Binder edits against the signal recognition particle 19 kDa protein of Caldivirga

The target is the signal recognition particle 19 kDa protein from the archaeon Caldivirga, possibly a single domain of it. Its sequence is: MGKKDYWVVWRINIDSTVSRSNGRVVPRQLAVDKPTLEEIAKAASMLGLKYEAHPEKKHPRHWFEEDYVGCIYVYKVDDYSRRSLIKKLAQIVKSSRRGG
The starting binder is an antibody Fv, with heavy-chain residues marked H:, light-chain residues marked L:, and each chain numbered sequentially from its first residue: VH: EVQLQQSGPELVQPGASVKISCKTSGYTISDLAFHWVKQSHGKSLEWIGGIYPVFGKISYKQSFKDKATLTVDKSSSTAYMELNSLTSEDSAVYYCATFLPGYWGQGTLVTVSA VL: DILLTQSPAILSVSPGERVSFSCRASQSVRTFLHWFQQRINGSPRLLIEYATKLQSGIPSRFSGSGSGTDFTLTINSVESEDIADYYCQQDYKDPITFGSGTKLEIK

Structure prediction before any mutation:
């Protein structure tokens, strides 16, 4: 089957309460406190990303922890890294919390 | 809240071009994926194409590749669609939309005189 | 292109009745199926995203179900303001496509 055409983006990847060693991908000041999968999915939609939400999937290194559940599969975009994409998603989620 | 305001109705002659604007407010246009949709009288919705400013991508339905040109002007927060070589088959209401999270413009009626 | 087939073309019901709208995709769109409402002389309005997720501000009488190729929009108890055309849309694969719509009429 070859390479996957999507990245797995975990809810904890942008969670300010999660350490980098436990899965946070962005700087803490860019992260948000306990982001919901719905917030991340909406951010992906606003950017025009194709994604599939998996609220039930457990992070492989934290399978027994309820706070470590939920990911989206985001289809890859040319000339964009997974880390850069997650940073942009975090920025949108953070902006959405301050807006309104 | 995001709002999409489209330019007013157009009455044009066959062979002419028209450029429809879609001005956004309440959000930075460079972050939004914008889509354009055709709705002929009494007919369903037809996707024309989408523009994805964050990624610098434009995608067109094949049948519209030579008909429509999508652009974005960041300084004015306005998306544009230009339709060229108009015929009576192009008479329709045209929408700009974000689909998700579901913001739509009010529509622009284009009438190509017989 | 992914064809979305909506049935029936017209639903005619009395106020308070439960109604269901069908959308079938010619190939799997996973959960990338969205529902829109269009009232007469209005723009489409997003009701349900990703098959089941009700949009903020949409009455709870609306719900969506399904995945893959078979999808349903349900109005639990129809109200007169629900008179509209209803469209499904997929954005799993370009070109983005819409169903032909189902018109809801109130007796």
């Amino acid at each position: 089957m070859g390479k996957k055409d999507y990245w797995v983006v975990w809810r904890i990847n942008i969670d300010s309460t999660v350490s980098r060693s436990n899965g946070r991908v962005v700087p803490r000041q860019l992260a948000v406190d306990k982001p919901t999968l719905e917030e991340i999915a909406k951010a992906a939609s606003m950017l025009g990303l194709k994604y599939e939400a998996h609220p039930e999937k457990k992070h492989p290194r934290h399978w027994f922890e309820e706070d470590y559940v939920g990911c989206i599969y985001v289809y890859k975009v040319d000339d964009y890294s997974r880390r850069s994409l997650i940073k942009k998603l975090a920025q949108i989620v953070k902006s959405s919390r301050r807006g309104g | 809240e995001v709002q999409l305001q489209q330019s007013g109705p157009e009455l044009v002659q066959p062979g002419a071009s028209v450029k429809i604007s879609c001005k956004t407010s309440g959000y930075t246009i460079s972050d939004l994926a914008f889509h354009w949709v055709k709705q002929s009288h009494g007919k369903s919705l037809e996707w024309i194409g989408g523009i994805y400013p964050v990624f610098g991508k434009i995608s067109y339905k094949q049948s519209f590749k030579d008909k429509a040109t999508l652009t974005v002007d960041k300084s004015s927060s306005t998306a544009y669609m230009e339709l060229n070589s108009l015929t009576s088959e192009d008479s329709a209401v045209y929408y700009c939309a974000t689909f998700l999270p579901g913001y739509w413009g009010q529509g622009t009626l284009v009438t190509v005189s017989a | 292109d992914i064809l979305l087939t909506q049935s029936p073309a017209i639903l005619s019901v009395s106020p308070g009745e439960r109604v269901s709208f069908s959308c079938r995709a010619s190939q799997s769109v996973r959960t990338f199926l969205h529902w829109f409402q269009q009232r007469i002389n209005g723009s489409p309005r997003l009701l349900i995203e990703y098959a089941t997720k009700l949009q903020s501000g949409i009455p709870s009488r609306f719900s969506g179900s399904g995945s893959g190729t078979d999808f349903t929009l349900t109005i639990n108890s129809v109200e007169s303001e629900d008179i509209a055309d209803y469209y499904c849309q997929q954005d799993y694969k370009d070109p983005i496509t819409f169903g032909s719509g189902t018109k809801l009429e109130i007796k």
Every structure and every binding outcome on this page was computed, not measured, so experiments might show something different.

The first candidate put threonine in place of H:Tyr27, in the first heavy-chain loop (CDR-H1). One would have expected this variant to bind the target just as tightly as the starting design, according to the predictions. The tyrosine had rested against target Met46, and threonine made no steady contact of its own. Nearby, H:Ile29 picked up a contact with target Ile92, which may have made up for the lost aromatic surface. The edit was not carried forward, and the starting design remained the working design.

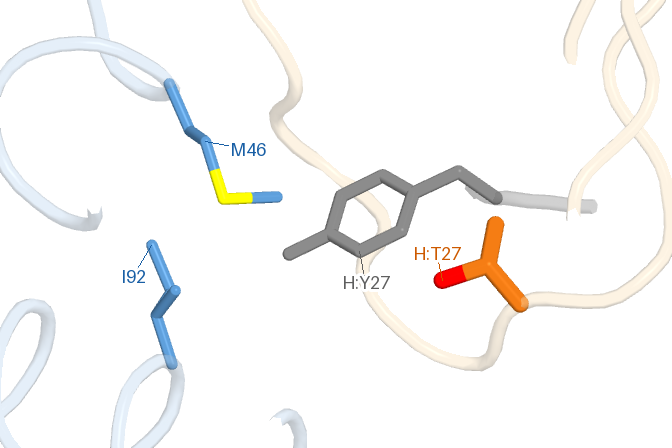
Close-up of threonine (orange) in place of H:Tyr27 (gray), with target residues Met46 and Ile92 in blue. Only one of the repeated predictions is pictured each time, with dashes for its possible hydrogen bonds; the discussion ignores those that don't recur across predictions.

The next candidate put asparagine in place of H:Thr28, one position along in CDR-H1. Were the binder to take on this edit, the predicted result would be an improvement in binding. Neither the threonine nor the asparagine held a steady contact with the target. The one recorded difference lay in the third heavy-chain loop (CDR-H3), where H:Tyr103 now sat against target Met46. How a change at position 28 would bring that about is not clear from the contacts, so the gain is largely unexplained. The edit was kept, and the working design now carried H:Asn28.

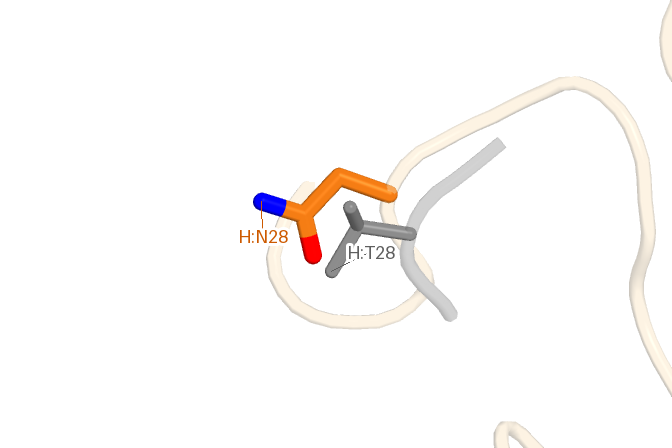
Close-up of asparagine in place of H:Thr28, with no target residue close enough to be drawn.

Asparagine in place of H:Leu100, in CDR-H3, came next. The model marked this variant as affinity-lowering. Leucine had only grazed target Ser45 and Met46, and asparagine did no more. The visible losses were at its neighbors, since H:Pro101 and H:Tyr103 both gave up their contacts with Met46. A polar side chain is probably less at home than leucine beside a greasy methionine. The working design was unchanged.

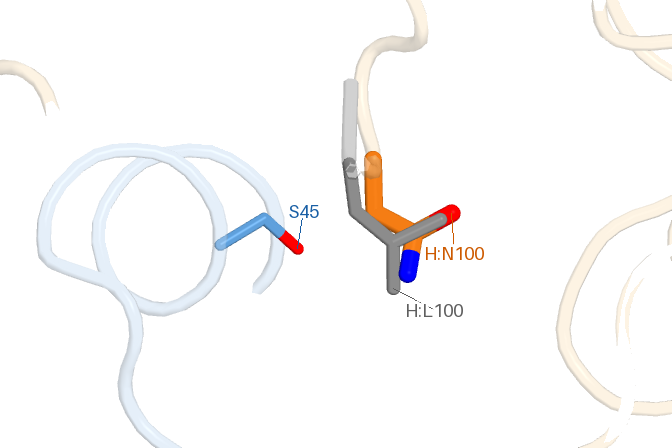
Close-up of asparagine in place of H:Leu100, with target residue Ser45 drawn.

The following candidate put methionine in place of L:Tyr50, in the second light-chain loop (CDR-L2). Under this variant, interaction with the target was predicted to be disfavored. The tyrosine had lain against target Tyr51, whereas methionine made only marginal contact there. H:Pro101 and H:Tyr103 also lost their hold on target Met46, and the backbone of L:Tyr92 lost its hydrogen bond to target Lys50. The missing aromatic surface opposite Tyr51 is a likely part of the cause, though the other losses cannot be separated from it. The edit was dropped.

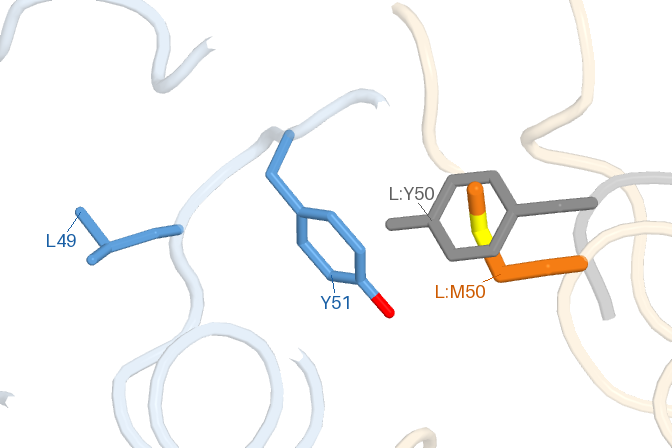
Close-up of methionine in place of L:Tyr50, with target residues Leu49 and Tyr51 drawn.

Isoleucine in place of L:Tyr92 was tried in the third light-chain loop (CDR-L3). One would have expected this variant to match the working design, with no predicted change in binding strength. The tyrosine's backbone had made a hydrogen bond to target Lys50, and with isoleucine only a loose contact with that lysine was left. Since the original bond came from the backbone, the tyrosine side chain itself may have been contributing little. The working design kept its tyrosine.

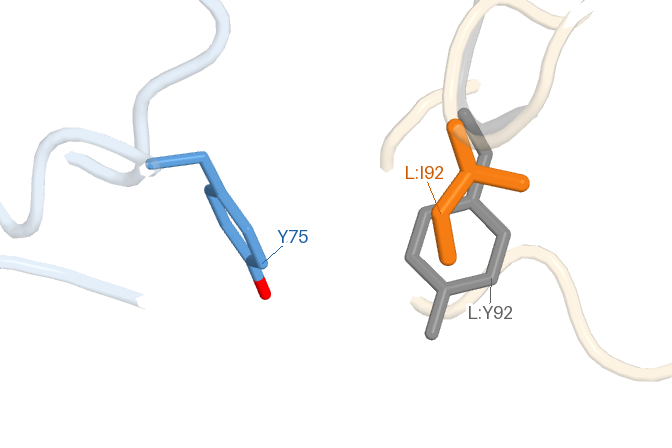
Close-up of isoleucine in place of L:Tyr92, with target residue Tyr75 drawn.

The next candidate returned to CDR-H3 with isoleucine in place of H:Leu100. Were the binder to take on this edit, the predicted result would be no real change in binding. Isoleucine settled more firmly against target Ser45 than leucine had, while L:Phe32 lost a contact with target Tyr75. Leucine and isoleucine are similar in size and both nonpolar, which fits the even result. The edit was not carried forward.

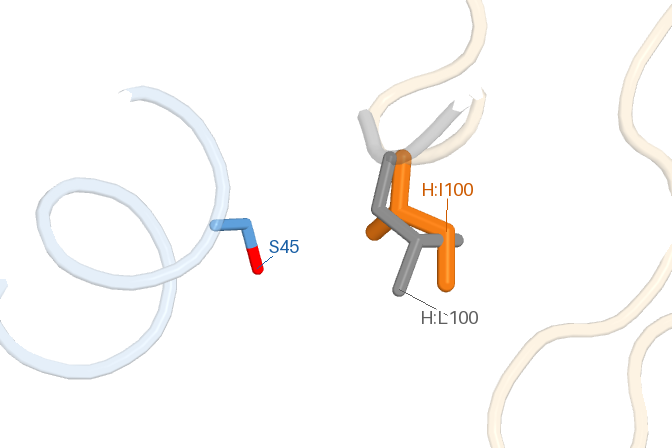
Close-up of isoleucine in place of H:Leu100, with target residue Ser45 drawn.

Valine in place of H:Tyr103, near the end of CDR-H3, followed. The model marked this variant as affinity-lowering. The tyrosine had covered target Met46, and valine reached nothing steadily. H:Pro101 also came away from Met46, although H:Phe99 gained contacts with both Ser45 and Met46. Valine is much smaller than tyrosine and has no ring, so it probably left surface uncovered that the new phenylalanine contacts did not fully replace. The working design stayed as it was.

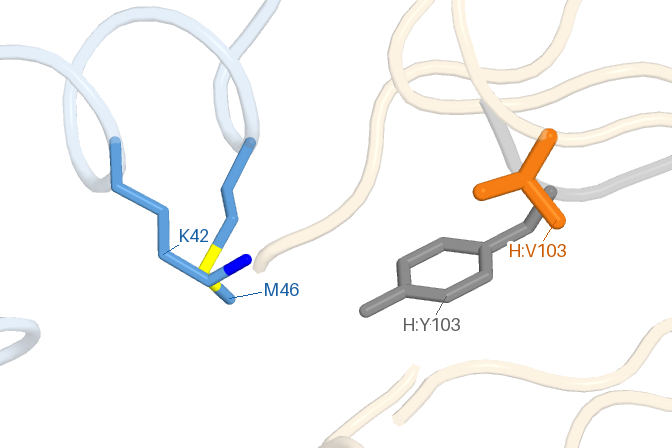
Close-up of valine in place of H:Tyr103, with target residues Lys42 and Met46 drawn.

Arginine in place of H:Leu100 was the next candidate. Under this variant, interaction with the target was predicted to be disfavored. Arginine, like leucine, only skimmed target Ser45 and Met46, and H:Tyr103 lost its contact with Met46. As with asparagine at this position, the likely problem is a polar group, here also a charged one, where a nonpolar side chain had been. The edit was dropped.

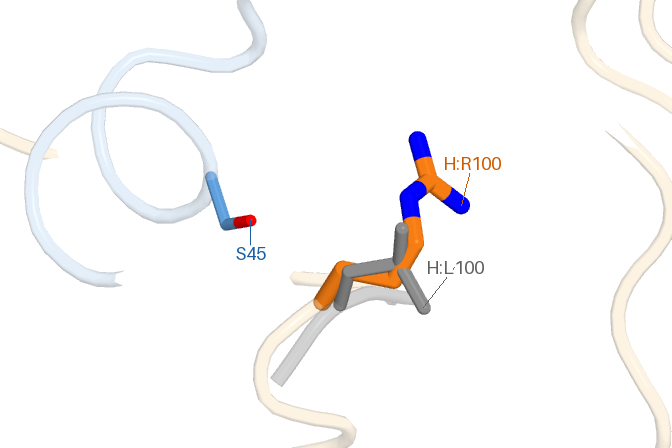
Close-up of arginine in place of H:Leu100, with target residue Ser45 drawn.

Phenylalanine in place of H:Pro101, still in CDR-H3, came next. One would have expected this variant to bind the target more tightly than the working design, by the model's estimate. Proline had rested on target Met46, but the new phenylalanine held no steady contact itself. The changes were around it: H:Phe99 now lay against target Lys42 and Ser45, and H:Asp31 against Met46, while H:Phe55 let go of target Leu85 and H:Tyr103 of Met46. The benefit therefore looks indirect, perhaps through a rearranged loop that brought H:Phe99 into play. The edit was kept, and the working design now carried H:Asn28 and H:Phe101.

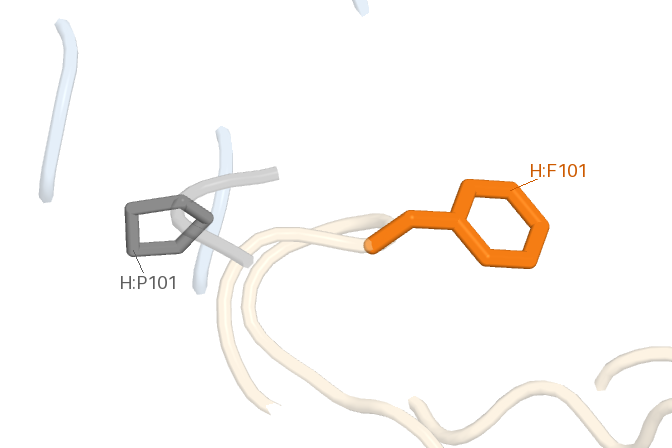
Close-up of phenylalanine in place of H:Pro101, with the old binder laid onto the new pose and no target residue close enough to be drawn.

Asparagine in place of H:Leu100 was then tried again, this time in the updated design. Were the binder to take on this edit, the predicted result would be a large loss of binding. H:Leu100 had by now become a real part of the interface, with a backbone-to-backbone hydrogen bond to target Ser45 and its side chain against Ser45 and Gly48. With asparagine, the model could not place the binder reliably, so there are no new contacts to compare. The larger penalty than before is consistent with leucine having more to lose here. The working design was unchanged.

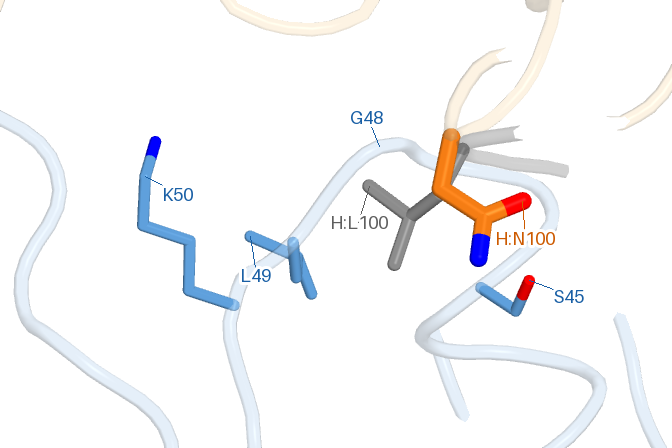
Close-up of asparagine in place of H:Leu100 in the updated design, with target residues Ser45, Gly48, Leu49 and Lys50 drawn.

The next candidate put tyrosine in place of L:Arg30, in the first light-chain loop (CDR-L1). The model marked this variant as strongly affinity-lowering. The arginine had formed a salt bridge with target Glu52 and a hydrogen bond to target Tyr75. Tyrosine lay against target Pro55 and Glu56 instead, and the whole pose shifted. L:Phe32 gained contacts with Ala41 and Ala53, and L:Glu49 a salt bridge with Lys42, but H:Tyr27 and H:Asp31 left Met46 and H:Phe99 left Lys42. Tyrosine has no positive charge to pair with Glu52, which probably mattered. The edit was dropped.

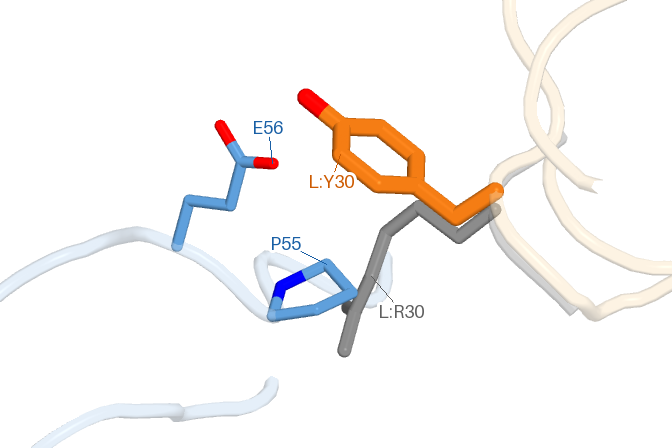
Close-up of tyrosine in place of L:Arg30, with the old binder laid onto the new pose and target residues Pro55 and Glu56 drawn.

Valine in place of H:Tyr103 was also repeated in the updated design. Under this variant, interaction with the target was predicted to be disfavored. The tyrosine now made only slight contact with target Lys42, and valine made no steady contact. H:Asp31 also lost its place against Met46. Little direct contact was at stake, so the contacts only partly explain the loss, though it matches the earlier result for the same edit. The tyrosine stayed.

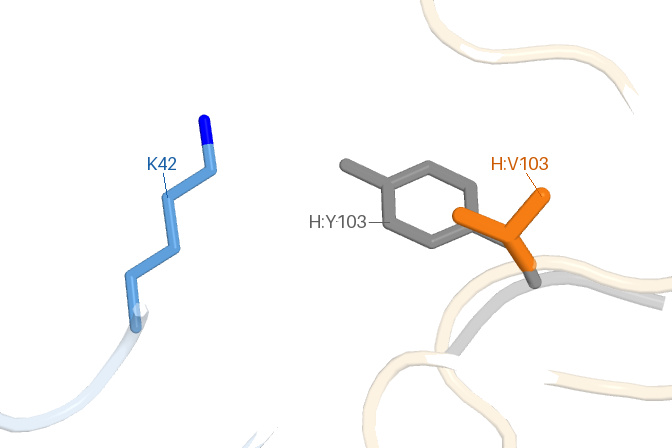
Close-up of valine in place of H:Tyr103 in the updated design, with target residue Lys42 drawn.

Histidine in place of L:Arg30 came next. One would have expected this variant to bind the target much more weakly than the working design, according to the predictions. Both the salt bridge with Glu52 and the hydrogen bond to Tyr75 disappeared, and histidine found no steady partner. H:Phe99 lost its contact with Ser45, and the side chain of L:Tyr50 lost a hydrogen bond to the backbone of target Tyr51. Histidine is shorter than arginine and usually carries little charge near neutral pH, so it is probably a poor stand-in. The edit was dropped.

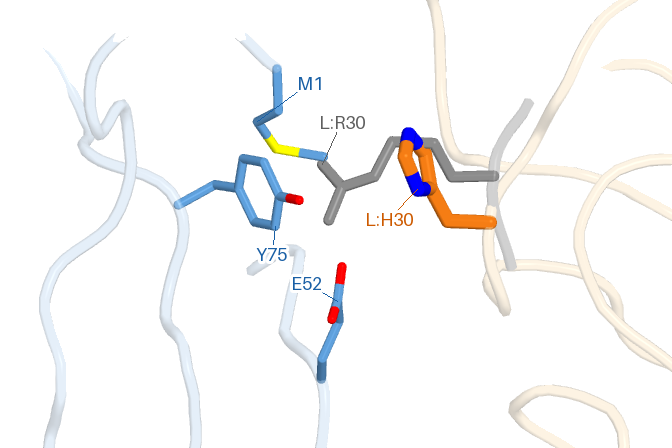
Close-up of histidine in place of L:Arg30, with target residues Met1, Glu52 and Tyr75 drawn.

The following candidate put lysine in place of L:Phe32, also in CDR-L1. Were the binder to take on this edit, the predicted result would be a large loss of binding. The phenylalanine had lain across target Lys50, Glu52 and Tyr75, while lysine only brushed Ser45 and Tyr51 in a shifted pose. H:Asp31 lost its contact with Met46, L:Arg30 its hydrogen bond to Tyr75, and the backbone of L:Tyr92 its bond to Lys50. Lysine lacks the broad aromatic face that had covered this patch, a likely reason for the drop. The phenylalanine stayed.

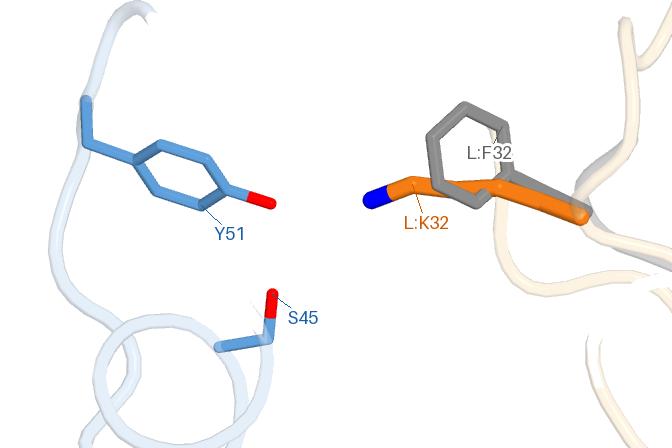
Close-up of lysine in place of L:Phe32, with the old binder laid onto the new pose and target residues Ser45 and Tyr51 drawn.

Isoleucine in place of L:Arg30 was then tried. The model marked this variant as strongly affinity-lowering. The contacts with Glu52 and Tyr75 were lost again, isoleucine made no steady contact, and H:Asp31 came off Met46. A nonpolar side chain can offer neither a charge to Glu52 nor a hydrogen bond to Tyr75, which probably accounts for much of the loss. The working design kept its arginine.

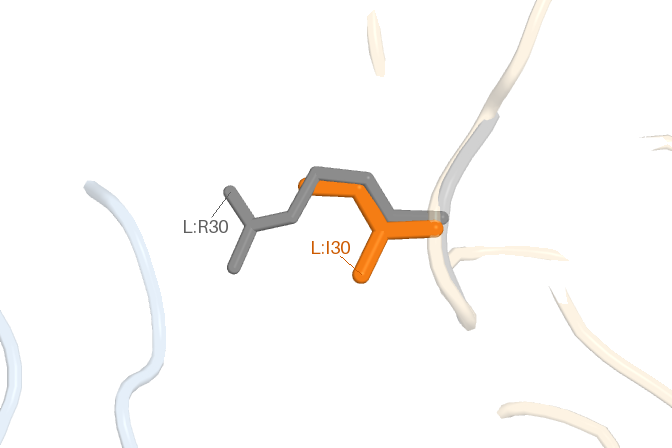
Close-up of isoleucine in place of L:Arg30, with the old binder laid onto the new pose and no target residue close enough to be drawn.

Phenylalanine in place of H:Leu32, in CDR-H1, was the last candidate. Under this variant, interaction with the target was predicted to be strongly disfavored. Leucine and phenylalanine both rested on target Met46, and no other contact changed, so the contacts do not explain the loss. The bulkier ring may fit poorly in this spot, but that is only a guess. The edit was dropped.

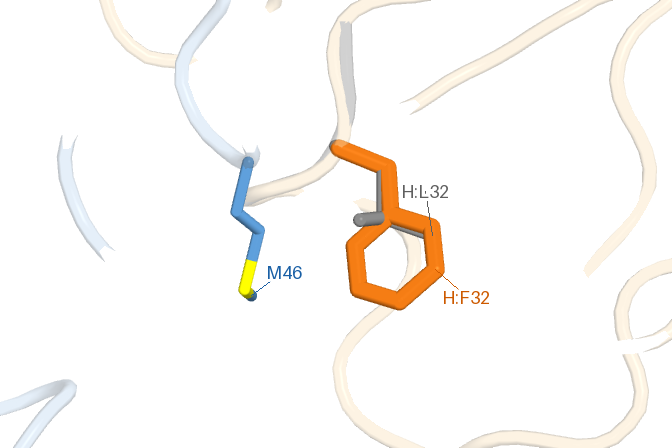
Close-up of phenylalanine in place of H:Leu32, with target residue Met46 drawn.

The best design overall was therefore the one with asparagine at H:28 and phenylalanine at H:101. It was predicted to bind far more tightly than the starting design, with moderate confidence in the modelled interface. Its sequence is: VH: EVQLQQSGPELVQPGASVKISCKTSGYNISDLAFHWVKQSHGKSLEWIGGIYPVFGKISYKQSFKDKATLTVDKSSSTAYMELNSLTSEDSAVYYCATFLFGYWGQGTLVTVSA VL: DILLTQSPAILSVSPGERVSFSCRASQSVRTFLHWFQQRINGSPRLLIEYATKLQSGIPSRFSGSGSGTDFTLTINSVESEDIADYYCQQDYKDPITFGSGTKLEIK

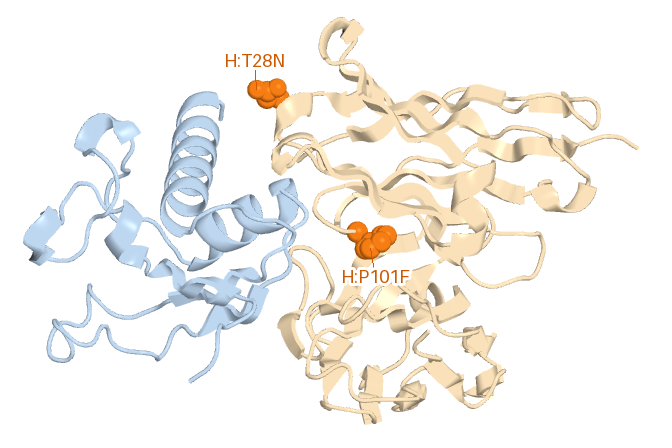
The whole final complex, with the target in pale blue, the binder in pale orange, and the side chains that differ from the start as orange spheres.

Taken together, the predictions favor a binder that does two jobs on this target. The light chain should answer the strand residues Glu52 and Tyr75. L:30 calls for arginine, as tyrosine, histidine and isoleucine all brought large predicted losses. Beside it, L:32 favors an aromatic side chain over lysine, the only replacement tried, and L:50 favors tyrosine over methionine against Tyr51. L:92 looks more forgiving, since isoleucine was tolerated.

The heavy chain should cover the nonpolar patch around Met46 and the neighboring Ser45 and Gly48. H:100 wants a nonpolar side chain: isoleucine matched leucine in the earlier design, while asparagine and arginine were predicted to weaken binding. H:32 favors leucine over phenylalanine, and H:103 favors tyrosine over valine, though neither preference is fully explained by contacts. H:27 tolerated threonine, at least in the starting design. H:Asp31, which pairs with target Lys88, and H:Phe55, which covers Leu47, Leu49, Val77 and Tyr80, also look useful but were never varied. The two helpful edits, at H:28 and H:101, made no steady contact themselves, so their value probably lies in how they affect the residues around them. The changes to avoid are those that remove the charge at L:30, the aromatic ring at L:32, or the nonpolar character at H:100.